# A minibinder against a Finegoldia acyltransferase

The target is 1-acyl-sn-glycerol-3-phosphate acyltransferase from Finegoldia: MFYRFARFLMKIVFTIKYKLDIHGNTRLPETPLVICANHINLWDPILLAIIFDRPIRFMAKKELFENKILGFLLYKFGAFPVDRENVNVKTIKDAIKLVKNNEVLGIFPEGTRVKTVSEENMKTGVAMIASRADADVIPVFIKSDYKFRSTVEVFIREKIAISNFDDVSKDIKNKEITKAIYKNIYKVN

The starting design is a helical minibinder of 67 residues: EKMSKEEFKDIQKLFKEARKKGDYEEFFKKAEKKKLSSQGKEQVAYMREMDPDEAASLLDFGEMLIN

In silico complex, binder last:
């Protein structure tokens, strides 16, 4: 399968370019899952694809596909290109269906690469997907300057069970899920 | 036909106005009067299938995508 070959090659490339320092469990359960990470570099989706033991289907902005090497890899890894100029509800419908079919969705809930940490950067759309798909969320924190031979630290947090929110009132449920994701990614109180 | 950023922002504004009044059905009445693209119509139809809090999260998802 081309995926395994591409993943293997990119793992070699990343190990040459960086020192990978992975904290937490890279073995994903065989259940509906959403991986949520902060976004600090164009290569973040590929980094996450090489460290986890299940294929991850990422939502990636269309401009990432404009890079010939990265764009090719994103297509081969099954990423979802997103058009910044045109909104299509089919995108979220397809994401929910994908997760319900026991695939892993990767998403950056801040919607863009951020330089400043703030709870307001996180949108509740990820919580909606997880809730509708009955999927647990694995928060991930990426820490790196992505300089040649620098350390790329990845912190895989404890899984957030979506069932923890079964008793939360509908009017605040998605905000509470989003808050939990933010607090676990950045480990803030 | 595709839904532009500007059309999406218009839908967001209508929803926020209706949400402040506590009248979710008013959103749909006003949206029906707008000349929406086919994707805009799909957006509104999907919002009709959900409660206002879920619809707010759907709009947040769209906002996340265009940022």
């Amino acid at each position: 399968m081309f995926y395994r070959f591409a993943r293997f090659l990119m793992k070699i490339v990343f190990t040459i370019k960086y020192k990978l320092d992975i904290h937490g469990n890279t073995r994903l359960p065989e259940t509906p899952l959403v991986i949520c990470a902060n976004h600090i570099n164009l290569w973040d989706p590929i980094l996450l694809a090489i460290i986890f033991d299940r294929p991850i289907r990422f939502m990636a902005k269309k401009e990432l596909f404009e890079n010939k090497i990265l764009g090719f890899l994103l297509y081969k890894f099954g990423a979802f290109p997103v058009d910044r100029e045109n909104v299509n509800v089919k995108t979220i419908k397809d994401a929910i269906k994908l997760v319900k079919n026991n695939e892993v969705l990767g998403i950056f809930p801040e919607g863009t690469r951020v330089k400043t940490v703030s709870e307001e950067n996180m949108k509740t759309g990820v919580a909606m997907i997880a809730s509708r798909a009955d999927a647990d969320v694995i928060p991930v924190f990426i820490k790196s300057d992505y300089k040649f031979r620098s350390t790329v630290e990845v912190f895989i947090r404890e899984k957030i069970a979506i069932s923890n929110f079964d008793d939360v009132s509908k009017d605040i449920k998605n905000k509470e899920i989003t808050k939990a994701i933010y607090k676990n990614i950045y480990k803030v109180n | 036909e595709k839904m532009s950023k500007e059309e999406f922002k218009d839908i967001q504004k209508l929803f926020k106005e209706a949400r402040k009044k506590g009248d979710y059905e008013e959103f749909f009445k006003k949206a029906e009067k707008k000349k929406l693209s086919s994707q805009g119509k799909e957006q509104v139809a999907y919002m009709r299938e959900m409660d206002p809090d879920e619809a707010a999260s759907l709009l947040d998802f769209g906002e996340m995508l265009i940022n």

## The site

The target presents a nonpolar surface built from Val89, Ile92, Met128 and Ile129 in helices and Met59, Val82 and Ile107 in strands. Around it lie the polar Lys93, Thr124, Arg132 and Asn174, and a loop running from Asp83 to Asn88. The binder lays its helix 4 across this surface, with helix 3 alongside and its N-terminus against the loop.

All structures and binding effects described here are computed, not measured. Every mutation is in the binder, and each variant is made from and compared with the incumbent, the best design so far.

## Contacts around the site

The first variant is Gln39→Asp + Asp60→Glu. Gln39 rests on the target's Asn88, and Asp60 hydrogen-bonds to its Thr124. The pair is expected to leave affinity about the same, so the starting design stays. Asp39 only grazes the target, while Glu60 keeps the bond to Thr124 and also reaches that residue's backbone and Lys123. Gains and losses may simply cancel.

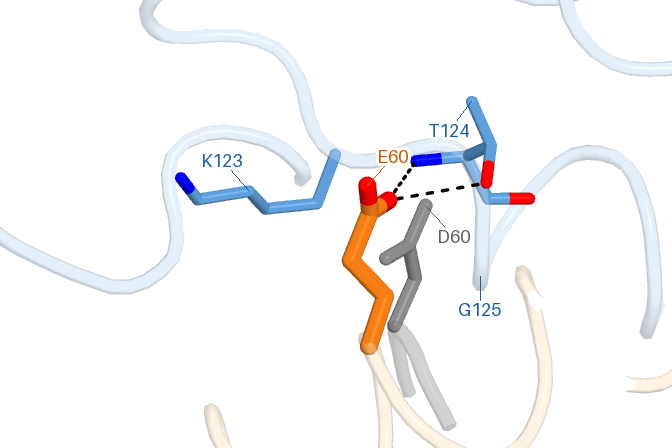
Asp60→Glu beside target Lys123, Thr124 and Gly125, with the old side chain gray, the new one orange and target residues blue. Dashes in these pictures mark polar contacts in a single prediction; the text follows the consensus of the predictions, so the two can differ.

In Lys5→Asp + Glu54→Trp, Lys5 starts with a backbone hydrogen bond to target Glu85, while Glu54 lies on target Met128 and forms a salt bridge with Arg132. With both mutations present, the binder's hold is predicted to loosen greatly, and no reliable pose emerges. An acid near Glu85 could be repelled, or the large indole could crowd Met128; the two effects cannot be separated.

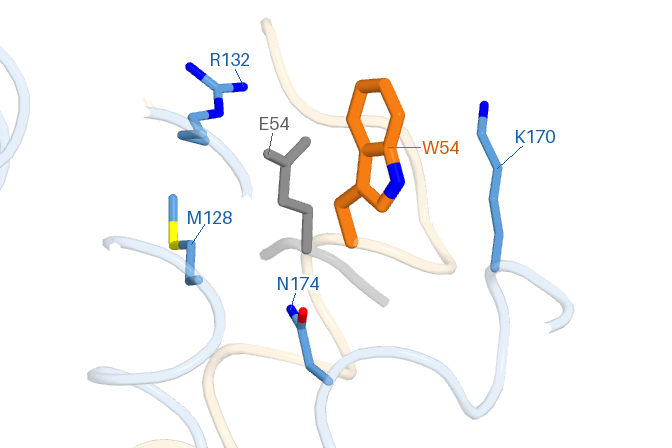
Glu54→Trp laid onto the incumbent's pose, with target Met128, Arg132, Lys170 and Asn174.

Phe8→Leu + Ser57→Thr + Leu65→Met alters three packed positions. On the target, Phe8 touches Val87, Ser57 hydrogen-bonds to Thr124 and Asn174, and Leu65 sits on Val82 and Thr91. Predicted recognition is far poorer than in the incumbent, and the binding mode becomes uncertain. The changes look conservative, but close packing can be sensitive to shape: threonine, for instance, adds a methyl group where serine already meets the target.

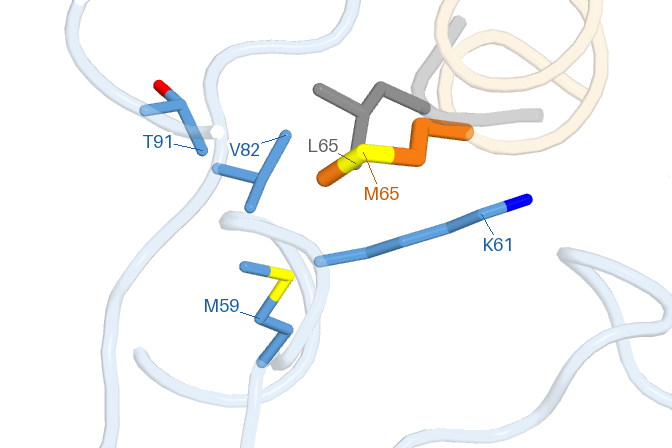
Leu65→Met laid onto the incumbent's pose, with target Met59, Lys61, Val82 and Thr91.

Tyr46→Gln replaces a ring that lies on target Val89 and Lys93 and hydrogen-bonds to Arg132. The computed verdict is a severe impairment, with no dependable placement of the binder. This single mutation marks position 46 as important. Glutamine can still form hydrogen bonds, so the missing ingredient is probably the broad aromatic face.

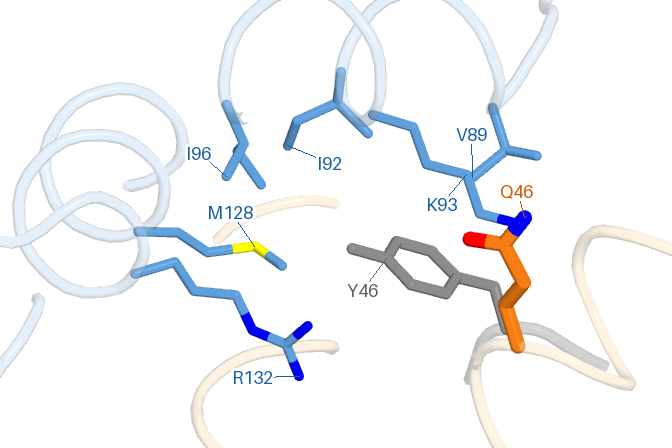
Tyr46→Gln laid onto the incumbent's pose, with target Val89, Ile92, Lys93, Ile96 and Arg132.

## The middle of helix 4

Leu58→Phe enlarges a side chain nestled among the target's Val89, Ile92 and Met128. The predicted result is a loss relative to the incumbent. Phenylalanine meets the same residues, but the binder's Phe61 and Leu65 shift away from target Thr91 toward other partners. The space appears to suit leucine, with a rigid ring fitting only by disturbing its neighbors.

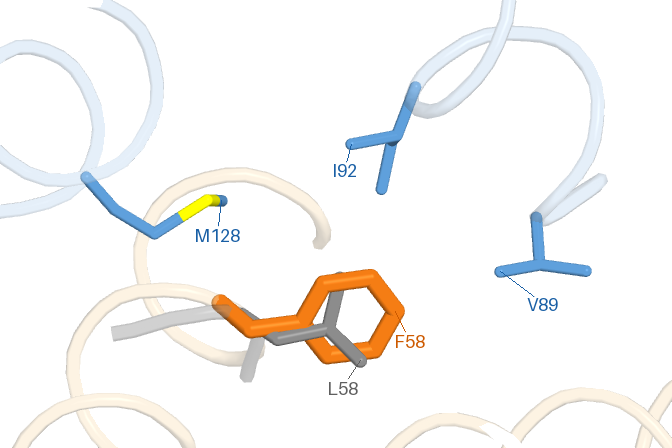
Leu58→Phe among target Val89, Ile92 and Met128.

Glu42→Tyr + Ser57→Thr + Leu58→His changes the same leucine, the serine bonded to target Thr124 and Asn174, and a glutamate that skims target Asn88 and Val89. The variant is modelled as a much worse binder, without a trustworthy pose. A polar imidazole in leucine's nonpolar niche is a plausible cause. Thr57 has now appeared in both this variant and an earlier steep loss, though never alone.

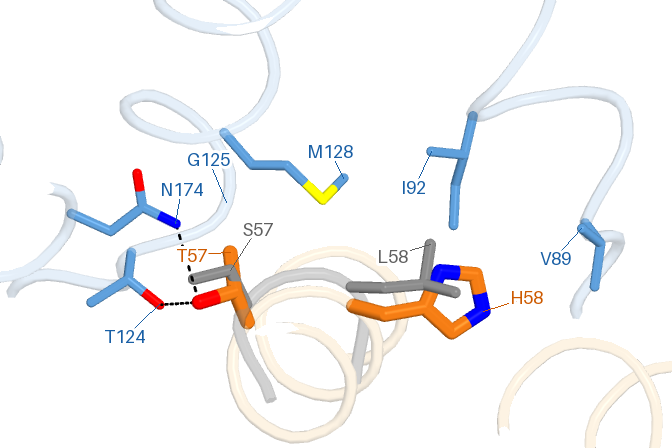
Ser57→Thr and Leu58→His, with target Val89, Ile92, Thr124, Met128 and Asn174.

Glu54→Gln removes the charge from the side chain that touches target Met128 and pairs with Arg132. It is expected to leave affinity essentially intact, and the incumbent stays. Gln54 rests against Arg132 and hydrogen-bonds to target Ser131. The salt bridge therefore seems replaceable by other polar contacts.

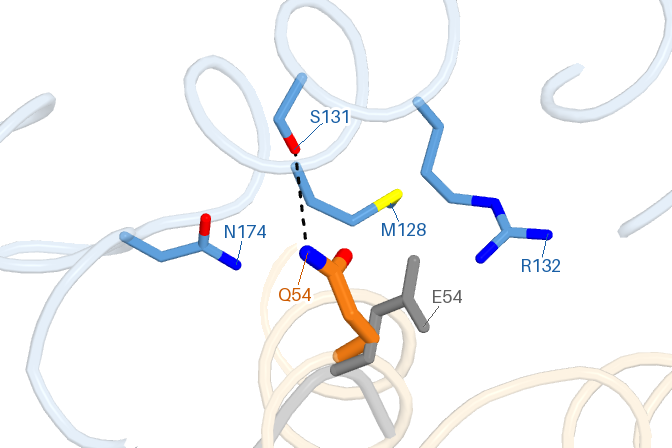
Glu54→Gln near target Met128, Ser131, Arg132 and Asn174.

## Helix 3 and the start of helix 4

Gln43→Tyr + Glu54→Asp shortens that same glutamate and replaces a glutamine that only brushes target Val87 and Val89. With both present, the binder's hold is predicted to tighten, and the variant becomes the incumbent. Tyr43 covers the target's Val87, Val89 and Ile92. Asp54 retains Met128 and the Arg132 salt bridge and adds a hydrogen bond to Asn174, while the binder's Tyr46 lets go of Arg132. Greater nonpolar burial and the added polar link may both contribute.

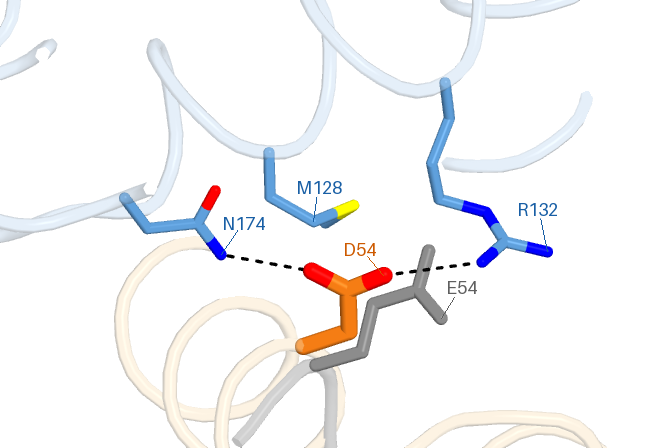
Glu54→Asp with target Met128, Arg132 and Asn174.

Gln39→Asn + Asp53→Glu + Ile66→Met acts at the margins. Gln39 touches target Asn88, Asp53 touches Asp171, and Ile66 lies on Arg84 and Val87. Predicted recognition improves over the incumbent, and all three mutations are carried forward. Asn39 hydrogen-bonds to target Asn86, the longer Glu53 reaches Asn174 as well as Asp171, and Met66 keeps only Val87. The binder's Met3, Phe8 and Tyr43 lose contact with Val87, so the advantage may come from a different seating against the loop, with no single mutation clearly responsible.

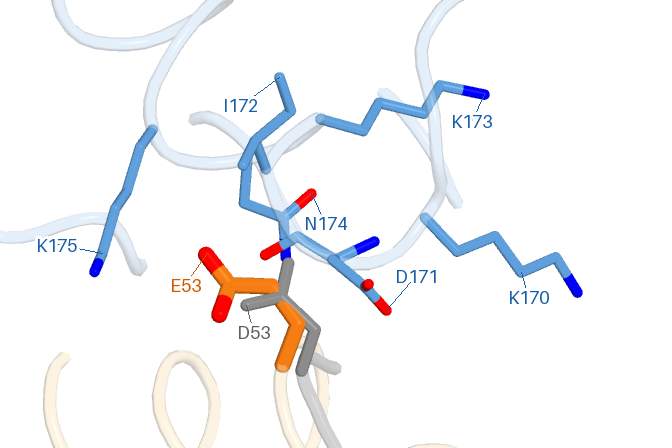
Asp53→Glu beside the target segment from Lys170 to Lys175.

Tyr43→Phe takes the hydroxyl off a ring that now lies on target Val89 and Ile92. The prediction is a probable wash, and tyrosine is retained. Phenylalanine makes the same contacts, which suggests that the ring does the work and the hydroxyl adds little.

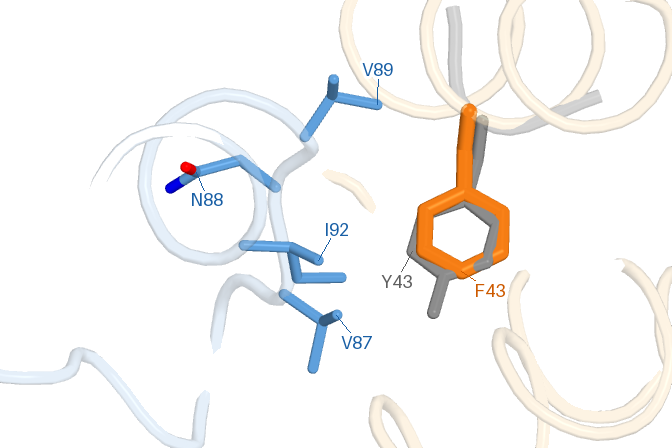
Tyr43→Phe with target Val87, Asn88, Val89 and Ile92.

## The N-terminal loop

Lys2→Gly deletes a side chain that leans on target Asn86. Computed binding shows a loss relative to the incumbent. Gly2 barely meets the target loop, and although the binder's Glu1 and Met3 gain backbone hydrogen bonds there, its Asn39 loses the bond to Asn86. A side chain at position 2 probably helps keep this corner in register, where glycine leaves it flexible.

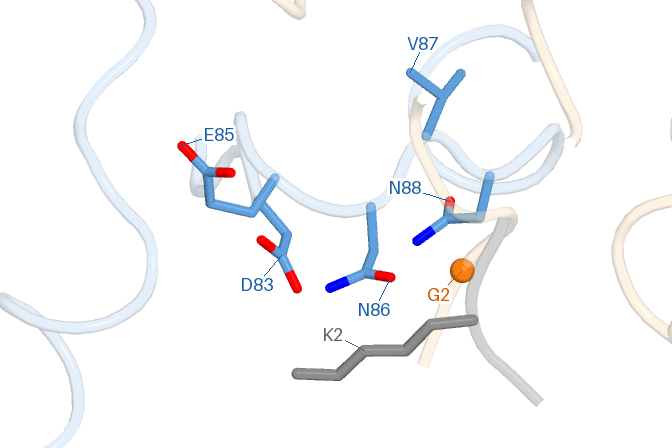
Lys2→Gly beside target Asp83, Glu85, Asn86, Val87 and Asn88.

Lys2→Arg + Glu42→Asp exchanges that lysine and shortens a glutamate that hardly reaches target Val89. The variant is modelled as about as good a binder as the incumbent, which stays. Arg2 still lies on Asn86 and adds packing and a backbone hydrogen bond at target Glu85, while Asp42 remains marginal. Either long, basic side chain appears to serve at position 2.

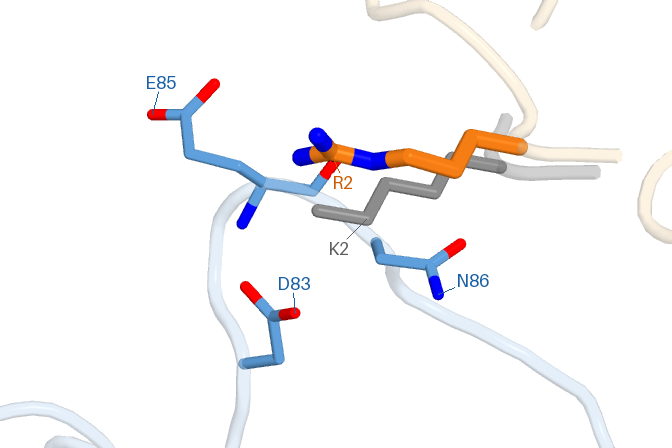
Lys2→Arg with target Asp83, Glu85 and Asn86.

## The flank of helix 3 and the ends of helix 4

In Asn39→Asp + Tyr46→Phe + Met66→Ile, the outgoing residues are the asparagine bonded to target Asn86, the tyrosine on Val89 and Lys93, and the methionine on Val87. The combination is expected to lower affinity. Phe46 keeps the tyrosine's partners, but Asp39 merely rests on target Asn88, and Ile66 returns to Arg84 and Val87. The binder's Met3, Phe8 and Tyr43 regain Val87. The lost hydrogen bond or this return to the earlier seating could be responsible.

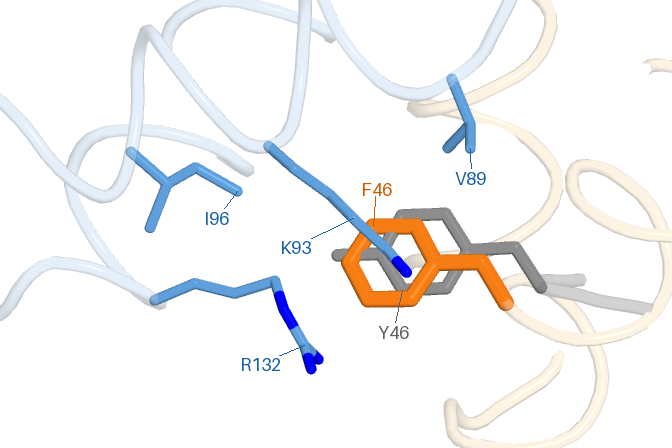
Tyr46→Phe with target Val89, Lys93, Ile96 and Arg132.

Glu53→Asp + Met66→Val shortens the glutamate touching target Asp171 and Asn174 and the methionine on Val87. With these mutations, the binder's hold is predicted to loosen. Asp53 trades Asn174 for Lys170, Val66 stays on Val87, and the earlier contacts with Val87 reappear once more. This variant and the preceding one both put a β-branched residue, less suited to a helix, at position 66. That hints at a preference for methionine without isolating it.

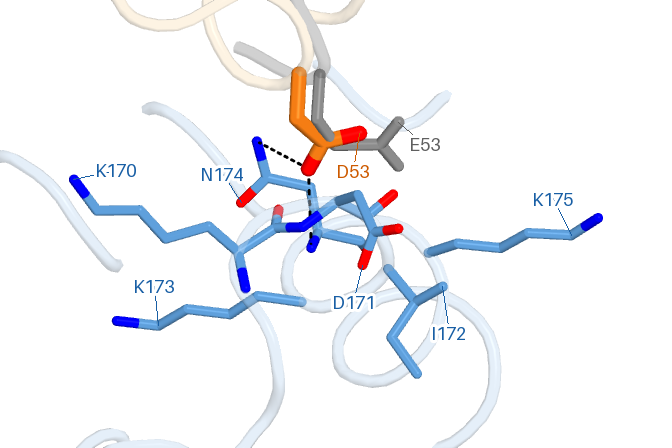
Glu53→Asp beside the target segment from Lys170 to Lys175.

Lys2→Arg + Asp60→Glu + Leu65→Gln affects the lysine on target Asn86, the aspartate held at Lys123 and Thr124, and the leucine now on Val82 and Val87. Predicted recognition is poorer than in the incumbent. Arg2 gains a salt bridge to target Asp83 and Glu60 keeps its bonds to Thr124, but Gln65 leaves both valines for Thr91. Since Arg2 and Glu60 each appear in an earlier variant that holds level, the polar amide at position 65 is the likeliest cause.

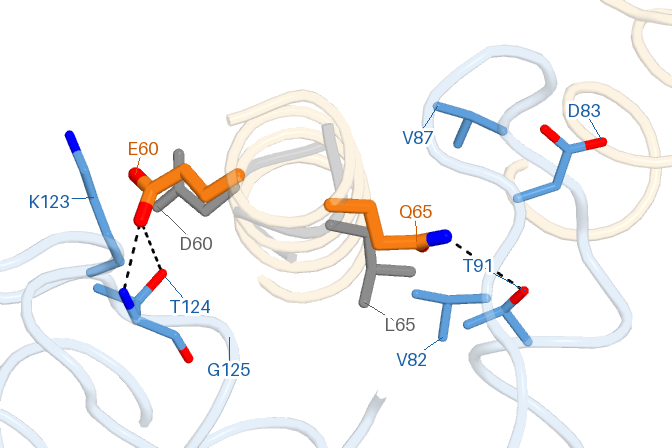
Leu65→Gln and Asp60→Glu, with target Val82, Val87, Thr91, Lys123 and Thr124.

Tyr43→Ala + Tyr46→Asn + Asp54→Glu replaces the rings covering target Val89, Ile92 and Lys93 and lengthens the aspartate bonded to Arg132 and Asn174. The computed verdict is a heavy impairment, and no convincing pose remains. Glu54 is compatible with the starting complex, so suspicion falls mainly on the missing rings, in agreement with Tyr46→Gln.

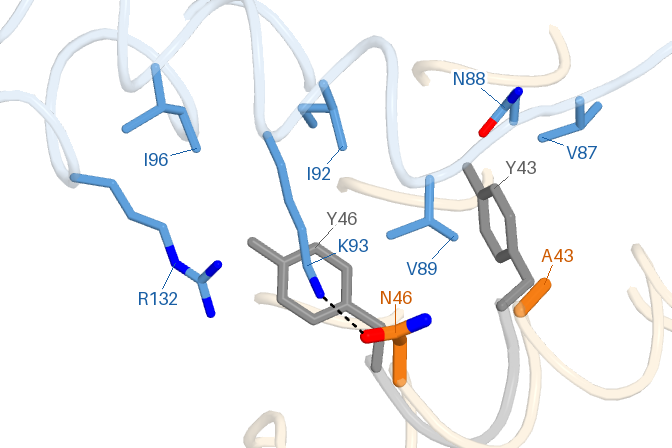
Tyr46→Asn and Tyr43→Ala, with target Val87, Val89, Ile92, Lys93 and Ile96.

Asp51→Ser + Leu65→Gly changes an aspartate that only grazes target Lys170 and the leucine on Val82 and Val87. The predicted result is a large loss relative to the incumbent. Ser51 makes no lasting contact, Gly65 just brushes target Arg84, and the binder's Met64 slips off target Ile107. Glycine both empties a nonpolar space and tends to destabilize helices, so it probably accounts for more of the loss than the serine.

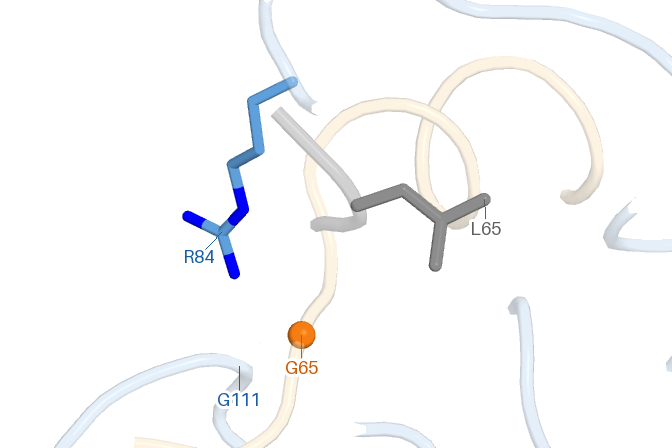
Leu65→Gly with the old binder laid onto the new pose, beside target Arg84 and Gly111.

Tyr46→Trp enlarges the ring lying on target Val89 and Lys93. The variant is modelled as a better binder and becomes the incumbent. Trp46 keeps those partners and extends to target Ile92 and Ile96, while the binder's Leu65 also gains Ile92. The indole seems to cover a nonpolar strip of the target helix that tyrosine only partly spans.

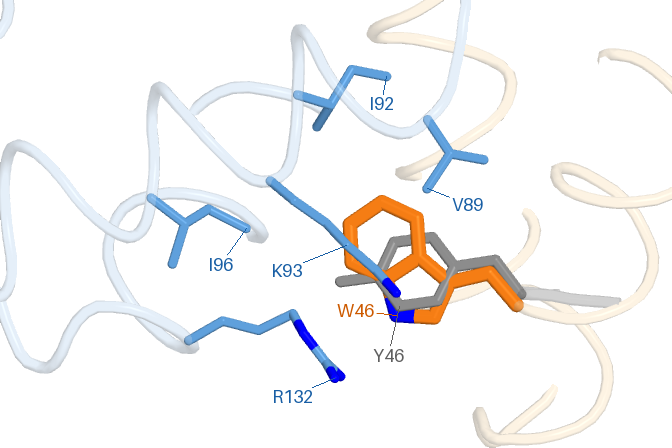
Tyr46→Trp with target Val89, Ile92, Lys93, Ile96 and Arg132.

## The assembled interface

The best design carries Gln39→Asn + Gln43→Tyr + Tyr46→Trp + Asp53→Glu + Glu54→Asp + Ile66→Met. It is predicted to bind far better than the starting design, and its interface is modelled with confidence.

Its sequence is: EKMSKEEFKDIQKLFKEARKKGDYEEFFKKAEKKKLSSNGKEYVAWMREMDPEDAASLLDFGEMLMN

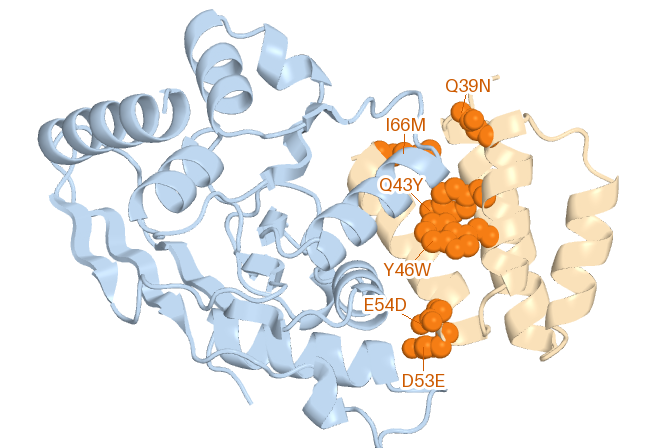
The final complex, with the target pale blue, the binder pale orange and side chains that differ from the start as orange spheres.

The predictions favor aromatic cover for the target helix bearing Val89, Ile92 and Ile96: tryptophan at binder position 46, and tyrosine or phenylalanine at 43. On helix 4 they favor leucine at 58 and 65. The binder's Phe61 and Met64 complete this nonpolar core against target Ile107 and its neighbors, though neither is varied.

Around the core, the predictions favor polar side chains of suitable reach: aspartate at 54 for target Arg132 and Asn174, serine at 57 and either acid at 60 for Thr124, and lysine or arginine at 2 for the Asn86 loop. Asn39, Glu53 and Met66 in the binder are supported only as a group.

They disfavor a small polar residue at 46, phenylalanine at 58 and glycine at 2. On the weaker evidence of combined mutations, they also argue against tryptophan at 54, threonine at 57, histidine at 58, glutamine or glycine at 65, and β-branching at 66.